Scientist: The target is a DUF1330 domain-containing protein from Alphaproteobacteria: MGATVIVQAKIKDAEKLAEYSKAAGGTVAEHGGAFTLRAPVLENLTGNVDIDRFVMIEFPDADTARGWYQSAEYQALIPIRDEAAFMVFSLVETT

The starting design is a 65-residue minibinder: SIEEVKRDVERIDSLIKKLKEEPLDPDEKDVYILEGVALLRKNKKYISEEYYRKALDILREIQKQ

Where do they meet?

Colleague: Mainly along the binder's second helix. It lies against a target helix bearing A14, A18 and K22, strand residues including I11, R38, P40, D52 and R53, and a loop with V41 and L42. All structures and binding outcomes here are computed, not measured.

Scientist: Binder V31 rests on the target's A14, L17 and A18. What about V to F at position 31?

Colleague: That is predicted to be severely damaging, and no reliable binding arrangement emerges. A ring probably cannot fit where the helices sit so close.

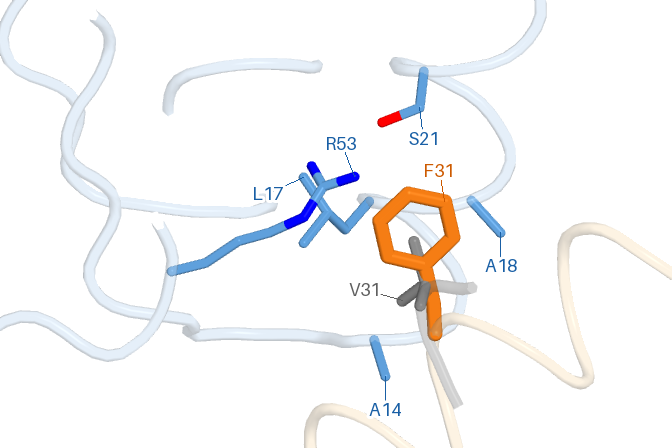
V to F at position 31 beside target A14, L17 and A18, with the old side chain gray, the new one orange and target residues blue. Here and below, any dashes link polar atoms that lie close in one sampled model; a bond that most other predictions lack is treated as absent in the text.

Scientist: Take L to S at position 34, E to I at 35 and A to P at 38. The originals touch target I11, P40, D52 and R53; A14; and D52, respectively.

Colleague: The combination is predicted to be damaging, leaving the complex uncertain. Serine offers less hydrophobic surface and proline disrupts helices, but their effects cannot be separated.

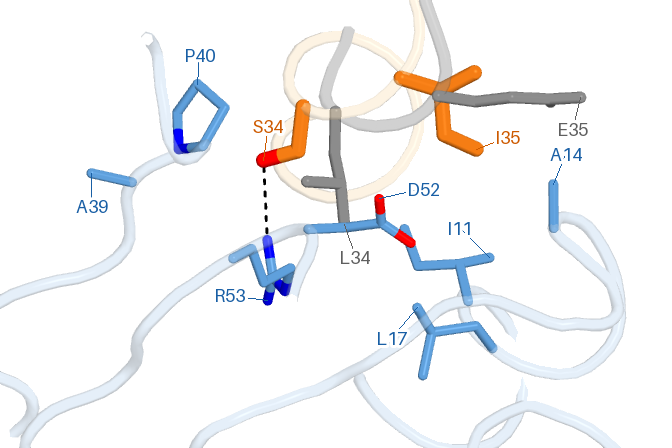
L to S at position 34 and E to I at 35, near target I11, A14 and P40.

Scientist: What of D to W at position 27, A to M at 38 and R to F at 41? D27 meets target S21, K22 and R38, A38 touches D52, and R41 hydrogen-bonds to the target backbone and pairs with D52.

Colleague: This mutant is also predicted to be damaging, with no dependable placement. Phenylalanine cannot make arginine's hydrogen bonds, which may contribute.

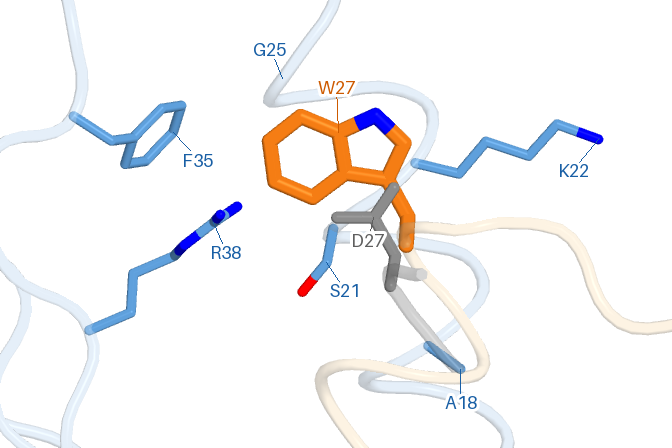
D to W at position 27, near target S21, K22 and R38.

Scientist: And D to F at position 27 alone, replacing the salt bridge to target R38?

Colleague: It is predicted to be advantageous and becomes the current lead. The ring keeps target S21, K22 and R38 as neighbours and reaches G25 and F35. Glycine leaves room, and covering this patch apparently outweighs the charge pair.

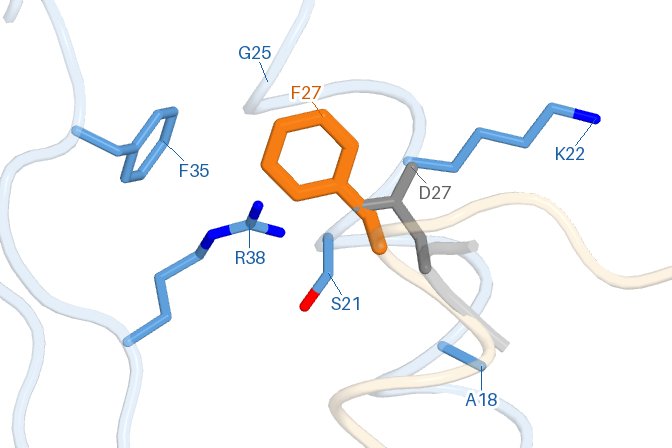
D to F at position 27, among target S21, K22, G25, F35 and R38.

Scientist: Binder E35 touches target A14. How does E to Y at position 35 fare?

Colleague: The change is predicted to be damaging. Tyrosine adds target I11, but binder Y32 loses a hydrogen bond to E15 and binder L34 leaves D52. Perhaps the ring unsettles its neighbours.

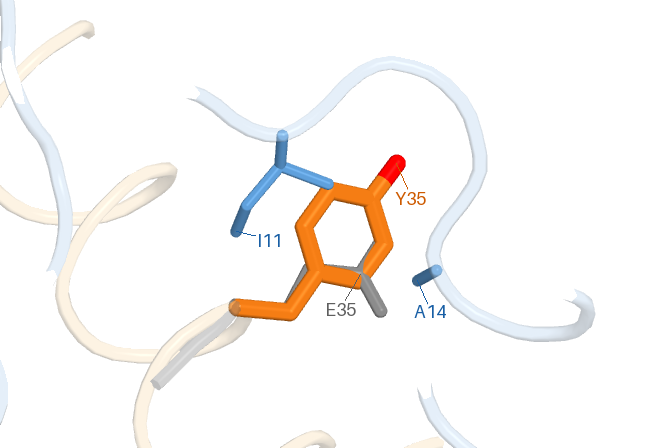
E to Y at position 35, beside target I11 and A14.

Scientist: Suppose E to Y at position 35 comes with L to V at 34 and Q to F at 63. L34 sits among target I11, P40 and R53, while Q63 only grazes R38 and P40.

Colleague: Together they are predicted to be highly advantageous, and all carry forward into the current lead. V34 touches target I11, P40, D52 and R53, Y35 covers I11 and A14, and F63 lies on R38, A39 and P40. Smaller valine may let the helix settle with tyrosine present, though this mutant cannot apportion credit.

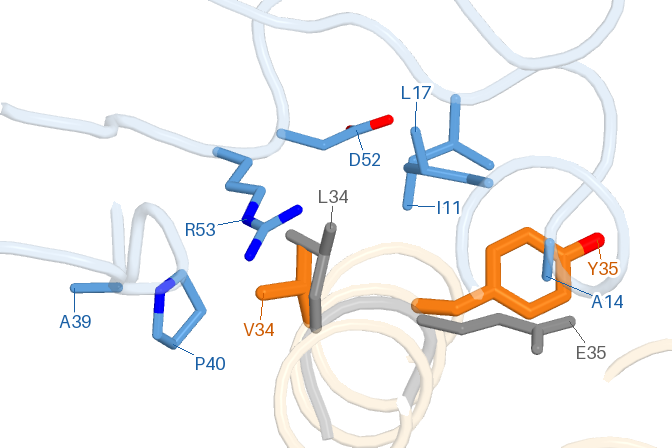
L to V at position 34 and E to Y at 35, near target I11, A14, P40 and R53.

Scientist: Binder E28 lies against target A18 and K22. What about E to D at position 28?

Colleague: A strongly damaging effect is predicted. Aspartate forms a salt bridge with K22 but leaves A18, and binder Y32 loses A14 and A18. Glutamate's extra length seems to matter for packing.

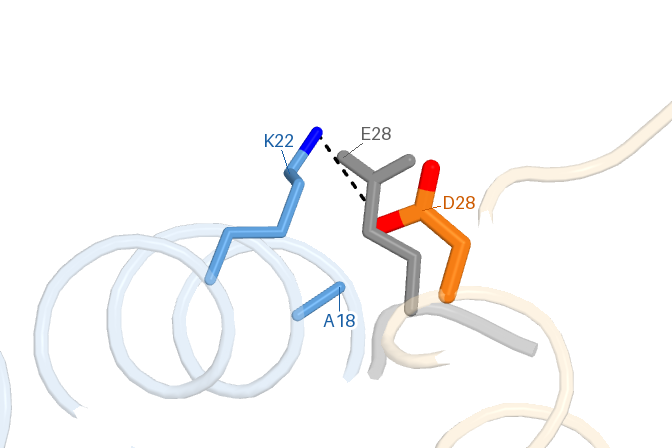
E to D at position 28, beside target A18 and K22.

Scientist: Consider E to R at position 28, Y to L at 32 and F to Y at 63. The originals cover target A18 and K22; A14 and A18; and R38 through P40.

Colleague: That set is predicted to be very damaging. R28 pairs with target E15 and Y63 hydrogen-bonds to the R38 backbone, but L32 has no lasting contact and the packing at 63 disappears. The new polar links probably cannot repay those losses.

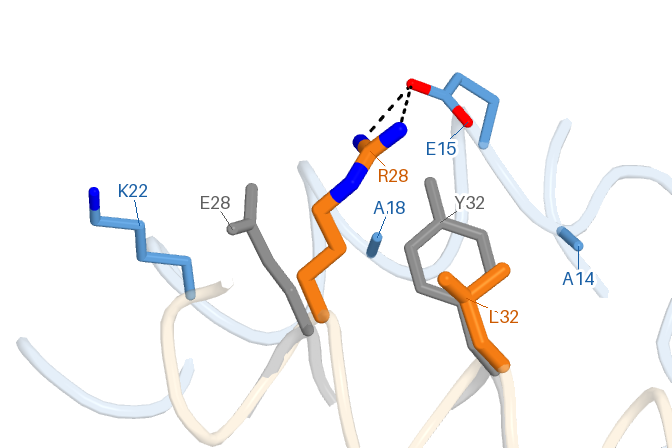
E to R at position 28 and Y to L at 32, near target A14, E15, A18 and K22.

Scientist: Binder Y35 covers target I11 and A14. And Y to I at position 35?

Colleague: It is predicted to be heavily damaging. Isoleucine touches the same residues, so contacts alone hardly explain it. Binder Y32 and R60 do lose A14 and L42, hinting that the ring helps seat this lead.

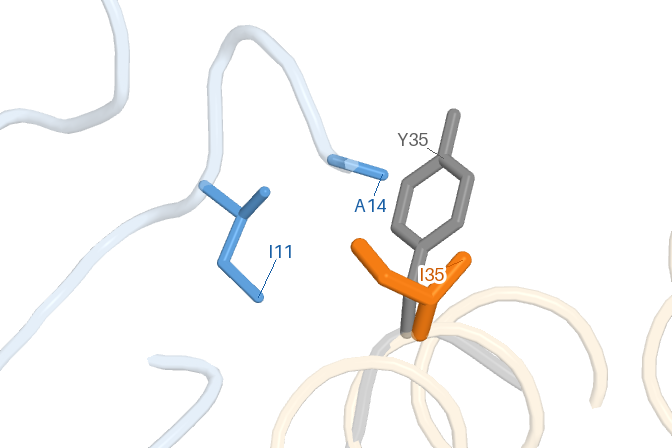
Y to I at position 35, beside target I11 and A14.

Scientist: How about F to L at position 27, R to L at 41 and F to L at 63? F27 fills the patch around target G25, R41 bonds to the backbone of V41, L42 and I51, and F63 lies by P40.

Colleague: The prediction is severely damaging. L27 loses target K22 and G25, L41 makes no backbone hydrogen bonds, and L63 disengages. Any of these could be responsible.

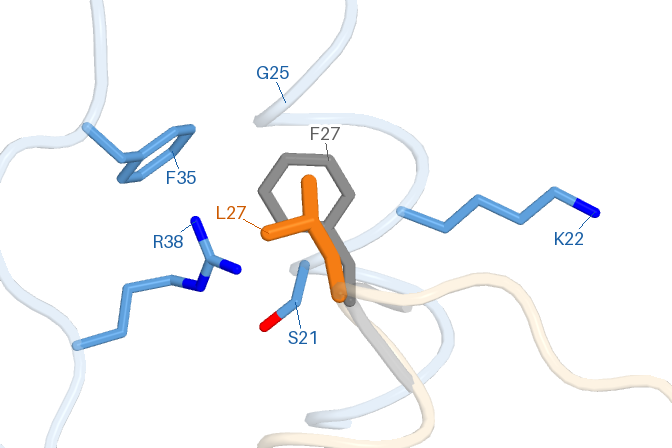
F to L at position 27, near target K22, G25 and F35.

Scientist: Binder Y32 rests on target A14 and A18. What does Y to F at position 32 do?

Colleague: It is predicted to be tolerated, and the current lead stays. Phenylalanine keeps both and touches E15, so the hydroxyl looks dispensable.

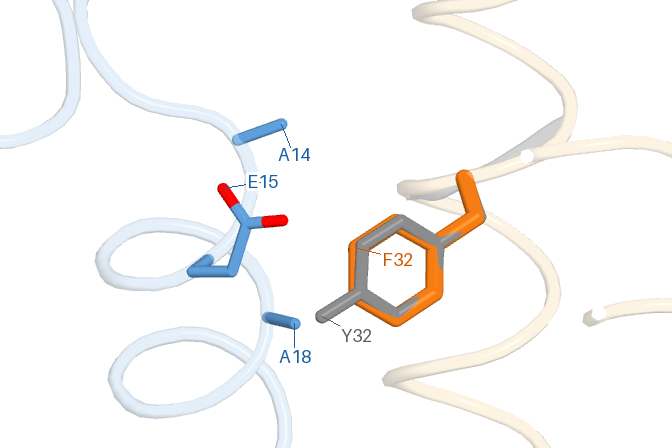
Y to F at position 32, beside target A14, E15 and A18.

Scientist: And F to Y at position 27, where the ring spans target S21, K22, G25, F35 and R38?

Colleague: This too is predicted to be tolerated, without displacing the lead. Tyrosine has the same neighbours, suggesting that the ring does the work.

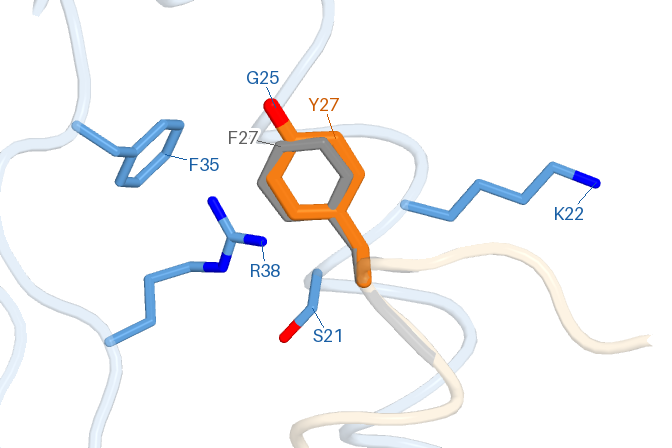
F to Y at position 27, among target S21, K22, G25, F35 and R38.

Scientist: Binder R60 leans on target L42. What about R to E at position 60?

Colleague: The charge reversal is predicted to be neutral, so R60 remains. Glutamate scarcely reaches L42, implying that this contact matters little.

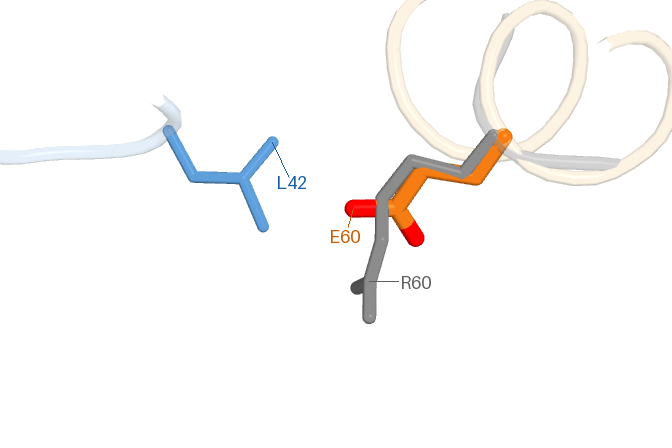
R to E at position 60, beside target L42.

Scientist: Take D to Y at position 30, V to I at 31 and V to L at 34. D30 pairs with target R38, V31 touches L17 and A18, and V34 sits between I11 and P40.

Colleague: They are predicted to be highly damaging, and no trustworthy complex forms. Each adds bulk, so crowding is plausible, and the salt bridge is no longer possible.

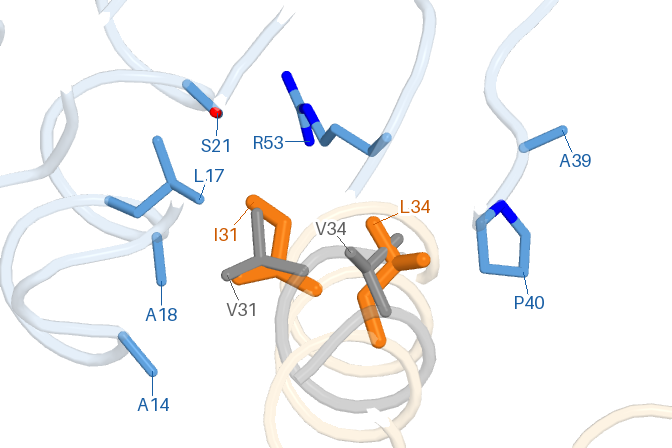
V to L at position 34 and V to I at 31, near target L17, A18 and P40.

Scientist: What of F to W at position 27, D to E at 30 and R to E at 60? Their present partners are the target's G25 patch, R38 and L42.

Colleague: The mutant is predicted to be tolerated, and the lead is unchanged. W27 covers the same patch, E30 pairs with target R38 and R53, and E60 only brushes L42. Position 27 seems roomy enough for a larger ring.

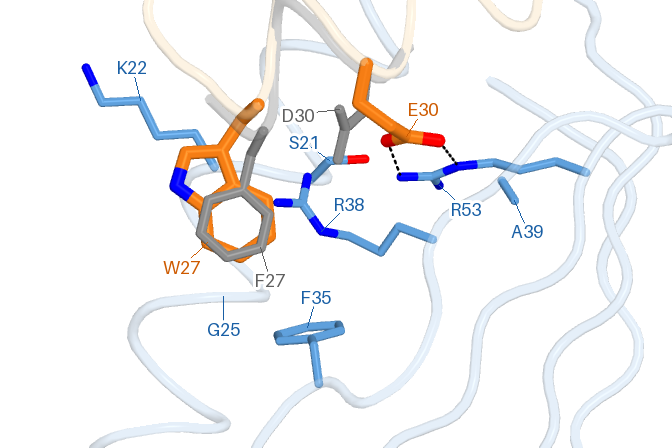
F to W at position 27 and D to E at 30, near target G25, F35, R38 and R53.

Scientist: Binder V34 touches target I11, P40, D52 and R53. And V to L at position 34 by itself?

Colleague: That is predicted to be strongly damaging. Leucine loses D52, and binder Y32 leaves A14. This isolates valine's importance in the lead, perhaps because leucine holds the helix slightly away.

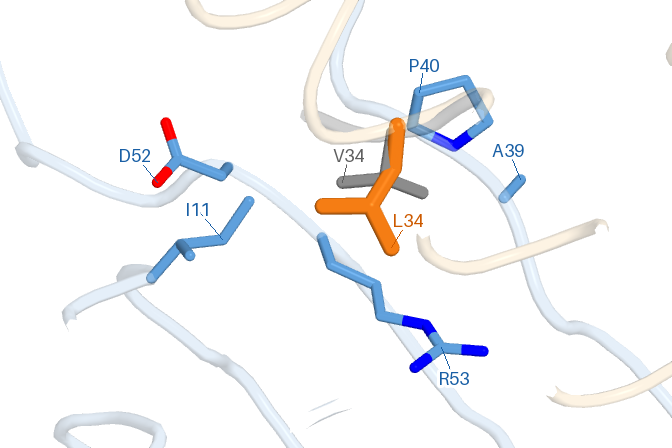
V to L at position 34, among target I11, P40, D52 and R53.

Scientist: Consider F to L at position 27, Y to L at 32 and R to K at 41. The originals engage target G25 and F35, A14 and A18, and the backbone around L42.

Colleague: A very damaging result is predicted. L27 misses G25 and F35, L32 loses steady contact, and K41 bonds only to the V41 backbone. Lysine lacks arginine's spread of hydrogen-bond donors, though the blame may be shared.

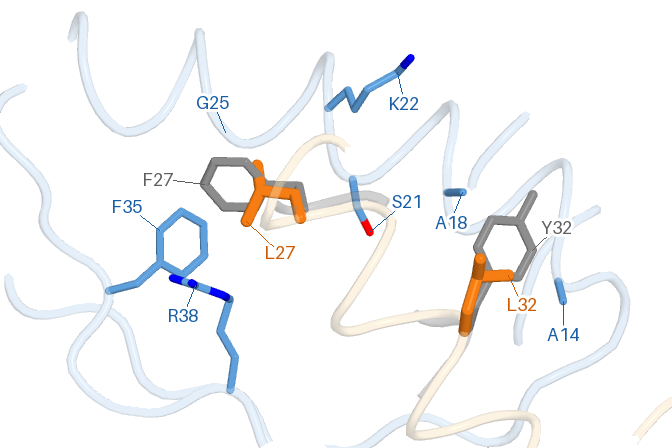
F to L at position 27 and Y to L at 32, near target A14, A18, G25 and F35.

Scientist: And F to L at position 27, D to E at 30 and L to S at 56? F27 covers target G25 and F35, D30 pairs with R38, and L56 hardly reaches L42.

Colleague: This is predicted to be damaging. L27 again misses G25 and F35, E30 shifts its salt bridge to R53, and S56 makes no stable contact. The missing ring is a suspect, but serine could also weaken the binder's fold.

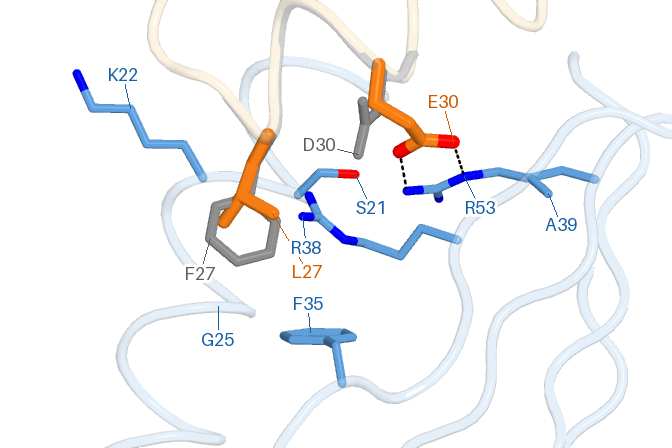
F to L at position 27 and D to E at 30, near target G25, F35, R38 and R53.

Scientist: Which design is best overall?

Colleague: The current lead, with F27, V34, Y35 and F63, is predicted to bind far better than the start, through a confidently modelled interface: SIEEVKRDVERIDSLIKKLKEEPLDPFEKDVYIVYGVALLRKNKKYISEEYYRKALDILREIFKQ

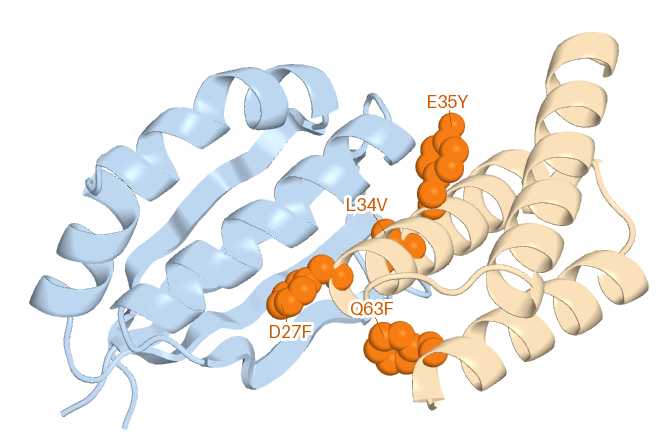
The final complex, with the target pale blue, the binder pale orange and side chains that differ from the start as orange spheres.

Scientist: So what does this target want?

Colleague: The predictions favor an aromatic ring at binder position 27, over target G25 and F35, and compact valines at 31 and 34. They favor glutamate at 28, tyrosine or phenylalanine at 32, and tyrosine at 35 when valine occupies 34. With less certainty, since these changed only in combinations, they favor an acid at 30, arginine at 41 for the target backbone, and phenylalanine at 63 against P40. Position 60 looks permissive. Avoid extra bulk at 31 or 34, a shorter acid at 28, and aliphatic replacements for the interface rings.